# Shaping a helical minibinder against a 3D domain-containing protein

The target, a 3D domain-containing protein from Bacillales: MWASFEITAYTAGKESTGKEPGDPGYGITASGKPVRPNHTIAVDWAVIPAGSIVKIEGLEPYYVVEDVGSDIKGNRIDIYMPELGDALQFGRQKRRVWIMKH

The starting binder, a 63-residue miniprotein: NRESEEDEEIRRRIEELMREFLELQERLRSGRESPDSRRAILRAMDRVFEEIQRLEARLEERQ

Predicted structure:
């Protein structure tokens, strides 16, 4: 069943995480895996379990829940994007989401 | 109980489809696929996903 989520985007850089290349944990998700474009999302794991596959309506990739964020709670998803310009252009959108837990 | 058997069959089919989906997802994760192959894999994943959605909806109607 589809549910409505607020969707934003983040990068690995200091503008999103406070980290720079070379810092400990740079580009590493809460699950210990590196961030990957068209794959990694941050969510509230109490809402969507880690490892779940998520389809966001209108977006081509199938995302995987691998990360968290201090402000990412409730029906909120933060998509990893490697380029800041793309993340800013994505902005903040409301979209329907399907969750496949496994 | 006949209704319980039908629900169980639907759930088994969903599990099979999820396994197929995860195999396709793993191919994408490898990073070894050409752009054309990636598109074909994504289309196959879409078809499997749509079938999972249909079966889950059918299961919910029966609940």
């Amino acid at each position: 069943m589809w549910a409505s989520f607020e969707i934003t985007a983040y990068t690995a850089g200091k503008e999103s995480t406070g980290k720079e290349p070379g810092d400990p944990g740079y580009g590493i998700t809460a699950s210990g895996k590196p961030v990957r474009p068209n794959h990694t999302i941050a969510v509230d794991w109490a809402v969507i379990p880690a490892g779940s596959i998520v389809k966001i309506e209108g977006l081509e990739p199938y995302y995987v829940v691998e990360d968290v964020g201090s402000d990412i709670k409730g029906n909120r998803i933060d998509i990893y994007m490697p380029e800041l310009g793309d993340a800013l252009q994505f902005g903040r959108q409301k979209r329907r989401v399907w969750i496949m837990k496994h | 109980n006949r209704e319980s058997e039908e629900d169980e069959e639907i759930r088994r089919r969903i599990e099979e489809l999820m396994r197929e989906f995860l195999e396709l997802q793993e191919r994408l994760r490898s990073g070894r696929e050409s752009p054309d192959s990636r598109r074909a894999i994504l289309r196959a994943m879409d078809r499997v996903f749509e079938e999972i959605q249909r079966l889950e909806a059918r299961l919910e109607e029966r609940q």

The site is a stretch of strands bearing the target's I53, K55, V64, W98 and M100, bordered by loops that supply W2, R36, H39, E60, Y62 and H102. At the start, the binder's first helix meets it through M18, F21, L22 and R29, and its second through L42, M45, D46, F49, Q53 and E56. All structures and outcomes here are computed, and only experiments could confirm them.

Each design is made from, and compared with, the best design so far. Replacements are always in the binder.

## Q25->F and L42->K

With Q25->F and L42->K, the design ranks far better. Q25 only grazed the target, whereas F25 lays its ring against the target's I53, Y62 and V64. L42 rested on the target's acidic E60; K42 forms a salt bridge with it and also touches Y62. Both residues suit their surroundings, one nonpolar and one charged, though their shares of the gain cannot be separated. Both are carried forward.

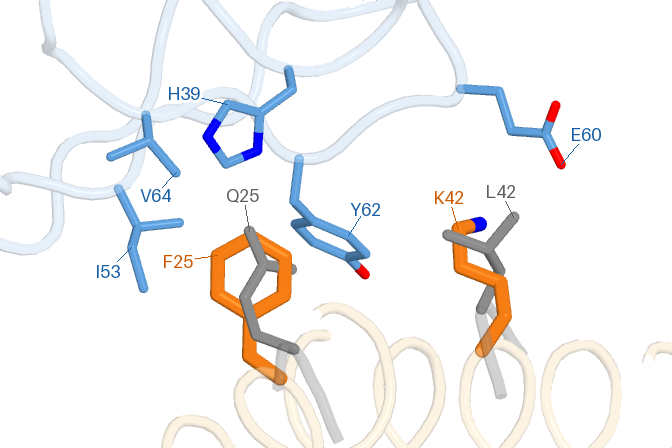
Q25->F and L42->K near the target's H39, I53, E60, Y62 and V64, with old side chains gray, new ones orange and target residues blue. These views use one predicted model apiece and draw its polar contacts as dashes; only those that persist from model to model count as bonds in the text.

## K42->L, F49->I and Q53->K

The combination of K42->L, F49->I and Q53->K ranks worse. Leucine gives up the salt bridge to the target's E60, and K53 loses glutamine's hydrogen bond to W2 and its contact with W98. I49 keeps phenylalanine's neighbors with a smaller side chain. A new salt bridge from the binder's D46 to the target's K55 apparently does not compensate.

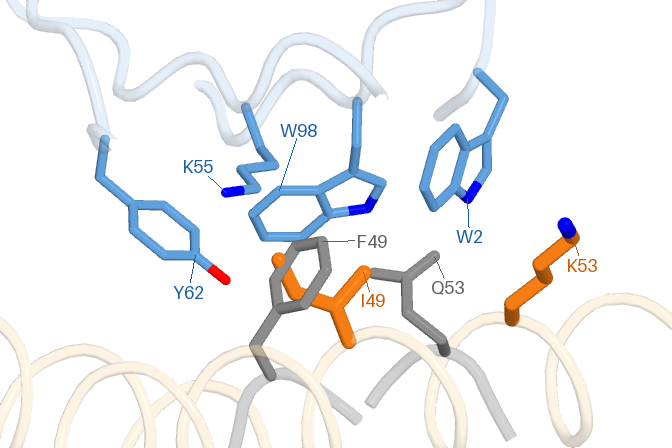
F49->I and Q53->K beside the target's W2, K55, Y62 and W98.

## F21->R, D46->E and F49->L

The calculation strongly disfavors F21->R, D46->E and F49->L, and cannot place the binder reliably. F21 lay on the target's I53, Y62 and M100, a nonpolar surface ill suited to arginine's charge. The other replacements shrink a central side chain and lengthen the one that hydrogen-bonded to Y62, so any of the three could contribute.

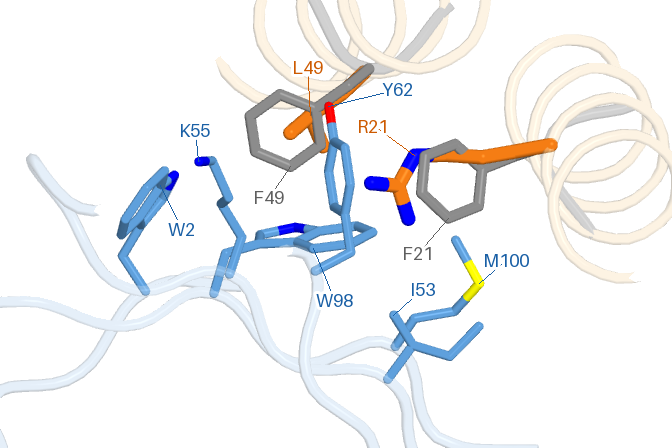
F49->L and F21->R laid onto the earlier pose, with the target's W2, I53, K55, Y62, W98 and M100.

## L22->A, F25->Y and E56->K

Together, L22->A, F25->Y and E56->K come out far behind in the prediction. Alanine loses leucine's contact with the target's M100. Y25 gains hydrogen bonds to the target's H39 and the Y62 backbone but leaves I53, while K56 drops the hydrogen bond to W98. The new polar contacts seem a poor exchange for what is lost.

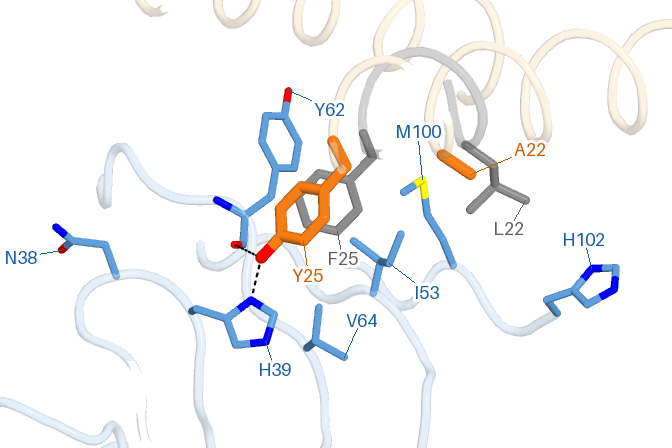
F25->Y and L22->A near the target's H39, I53, Y62, V64 and M100.

## L22->Y, F25->I and R29->W

The predicted effect of L22->Y, F25->I and R29->W is negative. Y22 moves from the target's M100 to I53 and H102 and hydrogen-bonds to the G51 backbone. W29 engages the target's R36 and H39 more closely than arginine did. However, I25 hardly reaches the patch that phenylalanine covered, which may outweigh both gains.

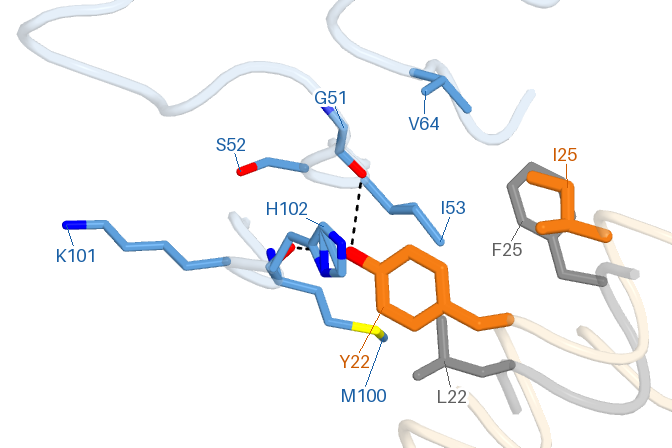
L22->Y and F25->I with the target's G51, I53, V64, M100 and H102.

## F49->R and E56->M

A design carrying F49->R and E56->M ranks far lower, with no dependable binding geometry. F49 sat among the target's W2, Y62, W98 and K55. Arginine would bring a positive charge into this aromatic cluster, next to a lysine, and methionine cannot keep glutamate's hydrogen bond to W98.

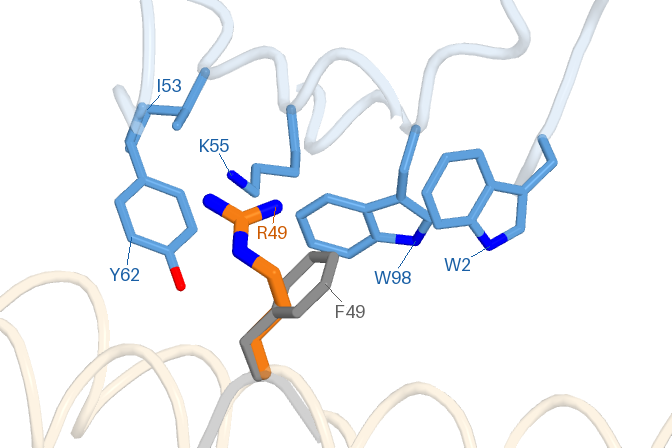
F49->R laid onto the earlier pose, among the target's W2, K55, Y62 and W98.

## L22->I, R29->A and M45->F

L22->I, R29->A and M45->F rank far worse as a set. I22 keeps the target's M100 and adds H102, A29 gives up only faint contacts, and F45 touches the target's Y62 as methionine did. The binder's F25 loses contact with that tyrosine, perhaps because the new ring crowds it, but the contacts do not fully explain so large a drop.

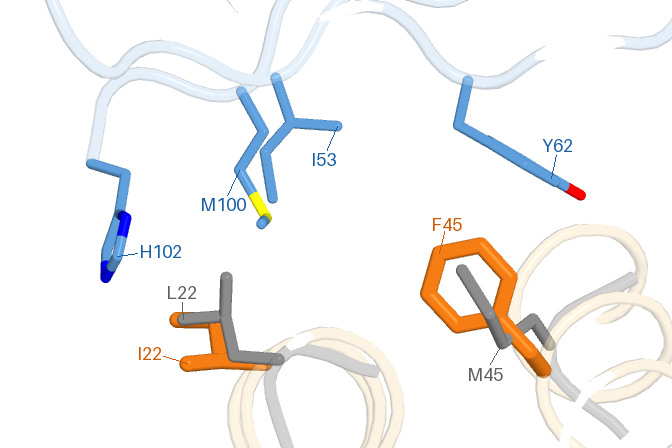
L22->I and M45->F beside the target's I53, Y62, M100 and H102.

## F25->Y and F49->Y

Adding two hydroxyl groups, through F25->Y and F49->Y, is disfavored by the calculation. Y25 hydrogen-bonds to the target's H39 but slips off Y62, and Y49 no longer touches W2. A hydroxyl needs room and a polar partner, and accommodating it may shift a well-seated ring.

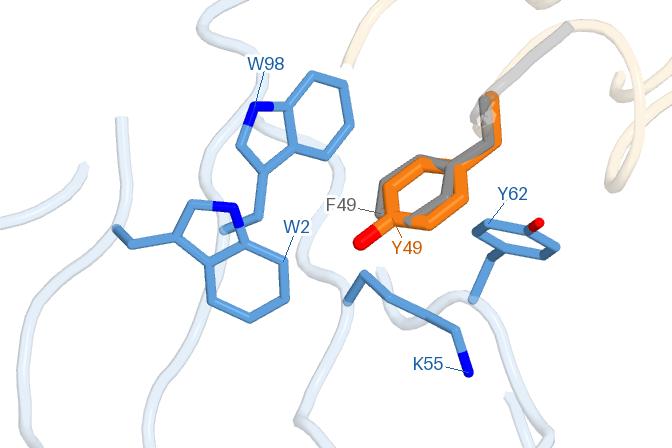
F49->Y among the target's W2, K55, Y62 and W98.

## F25->I, F49->Y and Q53->W

With F25->I, F49->Y and Q53->W, the design falls far behind, and its placement becomes uncertain. The first two replacements have each appeared in lower-ranking designs. The third puts a bulky ring where glutamine hydrogen-bonded to the target's W2 and touched W98, possibly overfilling that space.

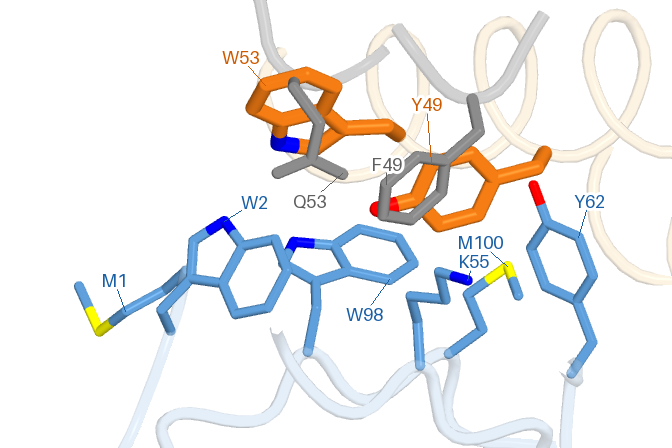
F49->Y and Q53->W near the target's W2, K55, Y62, W98 and M100.

## R29->Q and E56->M

R29->Q and E56->M leave the ranking essentially unchanged and are not kept. Q29 trades arginine's faint contacts for a hydrogen bond to the target's H39, while M56 stays on W98 without hydrogen-bonding to it. Since E56->M is tolerated here, F49->R is the likelier cause of the drop when those two were paired.

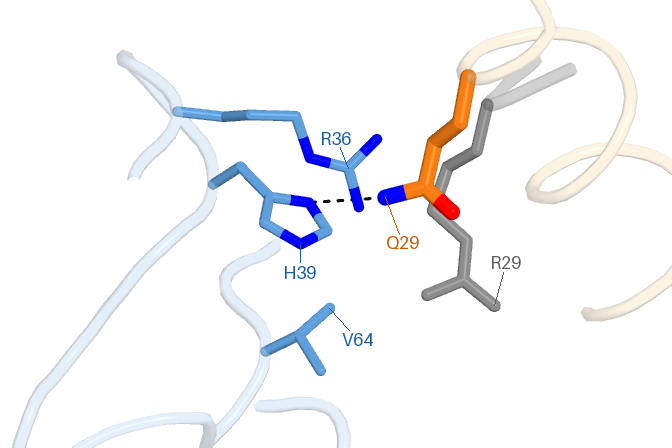
R29->Q facing the target's R36, H39 and V64.

## F21->L, K42->R and F49->H

The prediction is strongly negative for F21->L, K42->R and F49->H, and yields no trustworthy arrangement of the two proteins. Arginine retains the charge that paired with the target's E60. Leucine and histidine, however, both offer less nonpolar surface than the phenylalanines flanking the target's Y62, a plausible source of the loss.

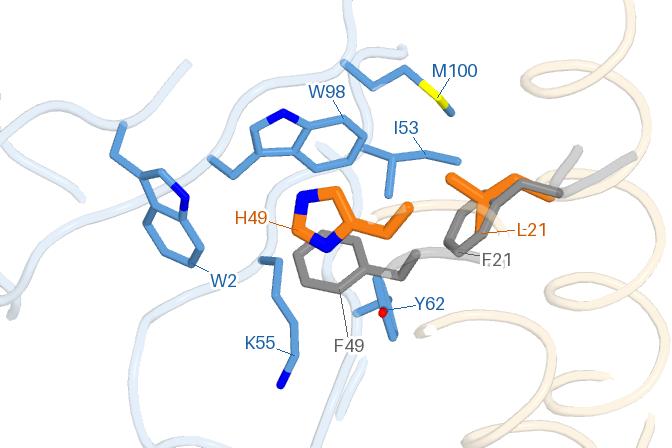
F49->H and F21->L laid onto the earlier pose, with the target's W2, I53, K55, Y62, W98 and M100.

## E23->A, R29->S and E56->S

Three smaller side chains, from E23->A, R29->S and E56->S, come out ahead in the prediction. Position 23 has no lasting contact before or after. S29 makes a backbone hydrogen bond with the target's R36 and removes a positive charge from its vicinity, which may help. S56 still touches the target's W98, though without glutamate's hydrogen bond. No single replacement can be credited, and all three enter the best design so far.

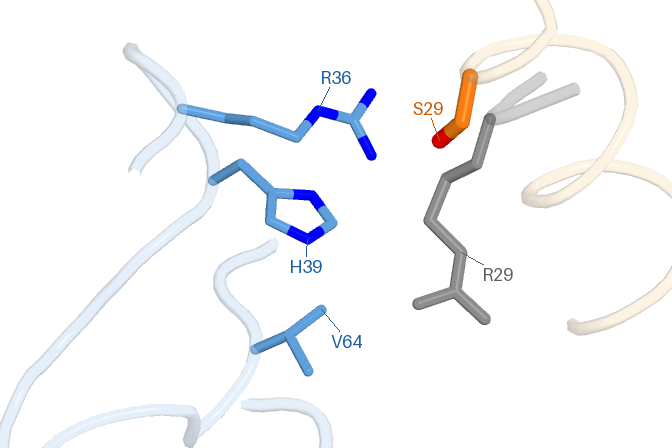
R29->S facing the target's R36, H39 and V64.

## F25->S and Q53->I

The pair F25->S and Q53->I ranks much lower. Serine only brushes the target's H39 and V64, giving up the ring's contacts with I53 and Y62. At binder position 53, isoleucine touches the target's W98 as glutamine did, so the uncovered nonpolar patch is the likelier explanation.

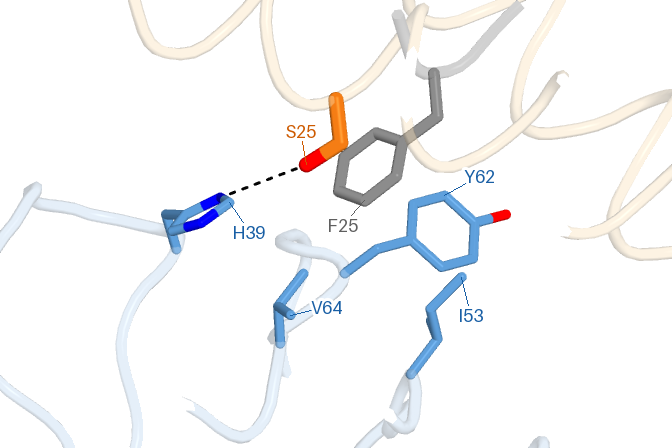
F25->S over the target's H39, I53, Y62 and V64.

## F21->W, L22->M and K42->R

F21->W, L22->M and K42->R are heavily disfavored by the calculation. W21 and R42 keep their predecessors' partners, and M22 adds the target's I53. The losses lie elsewhere: the binder's M18, F25 and S29 lose contacts with the target's H102, Y62 and R36, respectively. Tryptophan's bulk may displace the first helix, although the contacts leave the cause open.

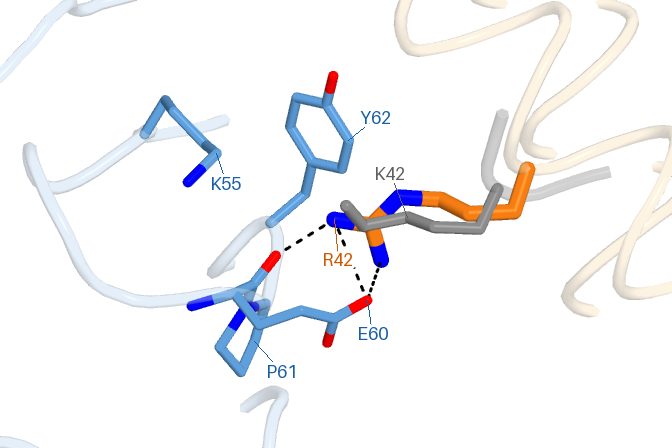
K42->R beside the target's K55, E60, P61 and Y62.

## F25->L, S29->R and K42->H

The net predicted effect of F25->L, S29->R and K42->H is neutral, and none is kept. L25 has only a light touch on the nonpolar patch. R29 comes close to the target's like-charged R36 but hydrogen-bonds to H39 and the backbone of N38 and Y62. H42 swaps the salt bridge to the target's E60 for a hydrogen bond and avoids the nearby charge of K55. These polar gains may offset the thinner packing.

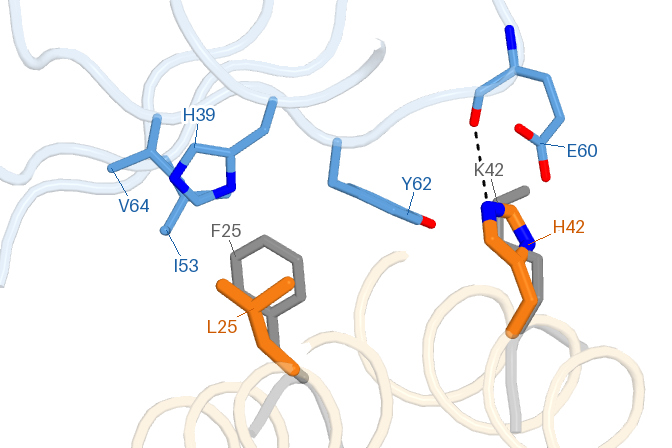
K42->H and F25->L with the target's H39, I53, E60, Y62 and V64.

## F21->Y, F25->M and E60->R

A design with F21->Y, F25->M and E60->R ranks far worse and has no convincingly modelled complex. Both rings that shared the target's I53 and Y62 change, one gaining a hydroxyl and the other becoming a flexible chain. The binder's own E60, which touched the target's M1, also reverses charge, so the cause cannot be singled out.

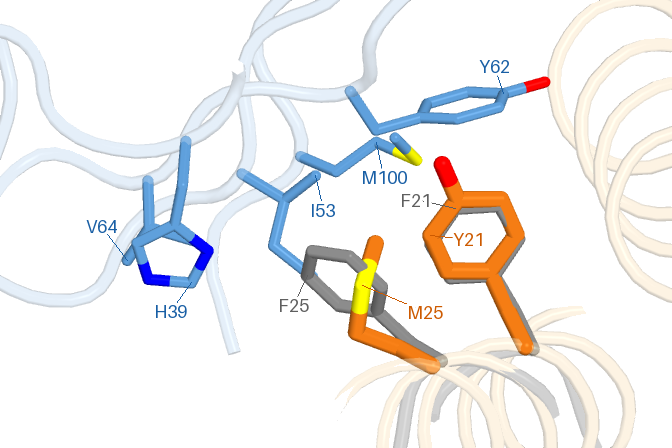
F21->Y and F25->M laid onto the earlier pose, with the target's H39, I53, Y62, V64 and M100.

## M18->I, F21->M and L22->F

The calculation favors M18->I, F21->M and L22->F. Leucine touched only the target's H102, whereas F22 spreads across S52, I53, M100, K101 and H102. M21 keeps the target's Y62 and M100 but releases I53, and I18 makes only faint contact. The neighbors may be making room for the new ring, so the gain belongs to the group. All three are carried forward.

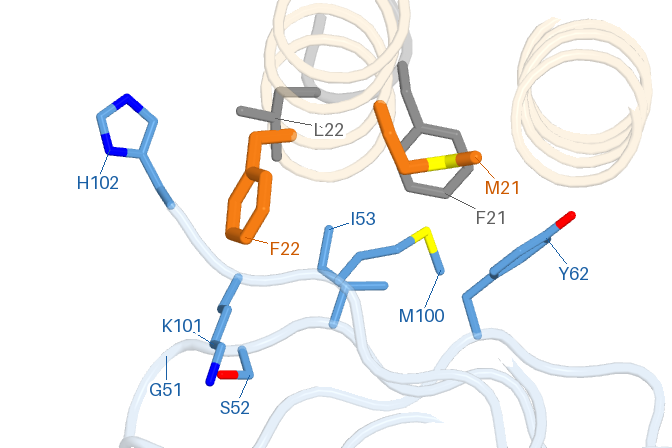
L22->F and F21->M against the target's S52, I53, Y62, M100, K101 and H102.

## D46->K and S56->I

With D46->K and S56->I, the design ranks far lower and cannot be positioned with confidence. Lysine removes the carboxylate that hydrogen-bonded to the target's Y62 and would add positive charge near K55. Because position 56, next to the target's W98, has accepted glutamate, methionine and serine, the charge reversal is the stronger suspect.

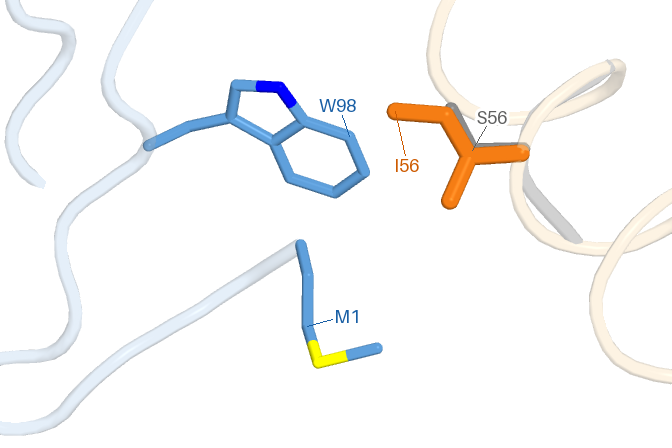
S56->I laid onto the earlier pose, near the target's M1 and W98.

## M45->R, D46->S and S56->A

M45->R, D46->S and S56->A come out far behind, without a reliable bound structure. Alanine is a modest change beside the target's W98. The other two alter residues that held the target's Y62, M45 through packing and a backbone hydrogen bond and D46 through another hydrogen bond. Disturbing both plausibly unseats the second helix.

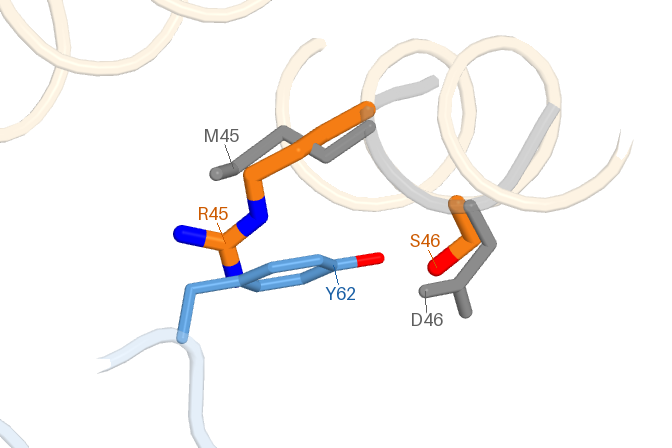
M45->R and D46->S next to the target's Y62.

## The final design

The best design overall carries M18->I, F21->M, L22->F, E23->A, Q25->F, R29->S, L42->K and E56->S. It ranks far better than the start, and its interface is predicted with confidence.

Its sequence: NRESEEDEEIRRRIEELIREMFALFERLSSGRESPDSRRAIKRAMDRVFEEIQRLSARLEERQ

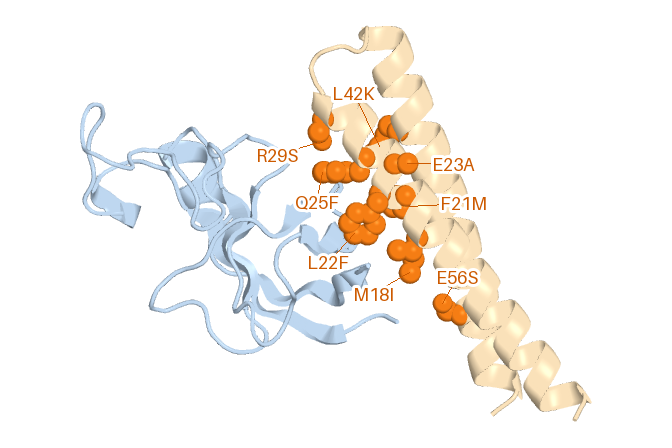
The final complex, with the target pale blue, the binder pale orange and side chains that differ from the start as orange spheres.

## What this target wants from a binder

The predictions favor a nonpolar core around the target's I53, Y62 and M100. On the binder's first helix, that means phenylalanine at 25 and, ideally, phenylalanine at 22 paired with methionine at 21. Leucine at 25 holds level only alongside other replacements. On the second helix, they favor F49 among the target's W2, Y62 and W98; every design that replaces it ranks lower, though none changes it alone.

Around this core, the preferred arrangement has M45 and D46 holding the target's Y62, Q53 hydrogen-bonding to W2, and lysine, or possibly histidine, at 42 facing the target's E60. Binder positions 29 and 56 are more permissive, and serine serves at both.

The calculations argue against positive charge at binder positions 21, 45, 46 and 49, hydroxyls on the core rings, very small side chains at 22 or 25, and added bulk at 21 or 45. These preferences are inferred from combined replacements, which also show that extra hydrogen bonds need not make up for lost packing.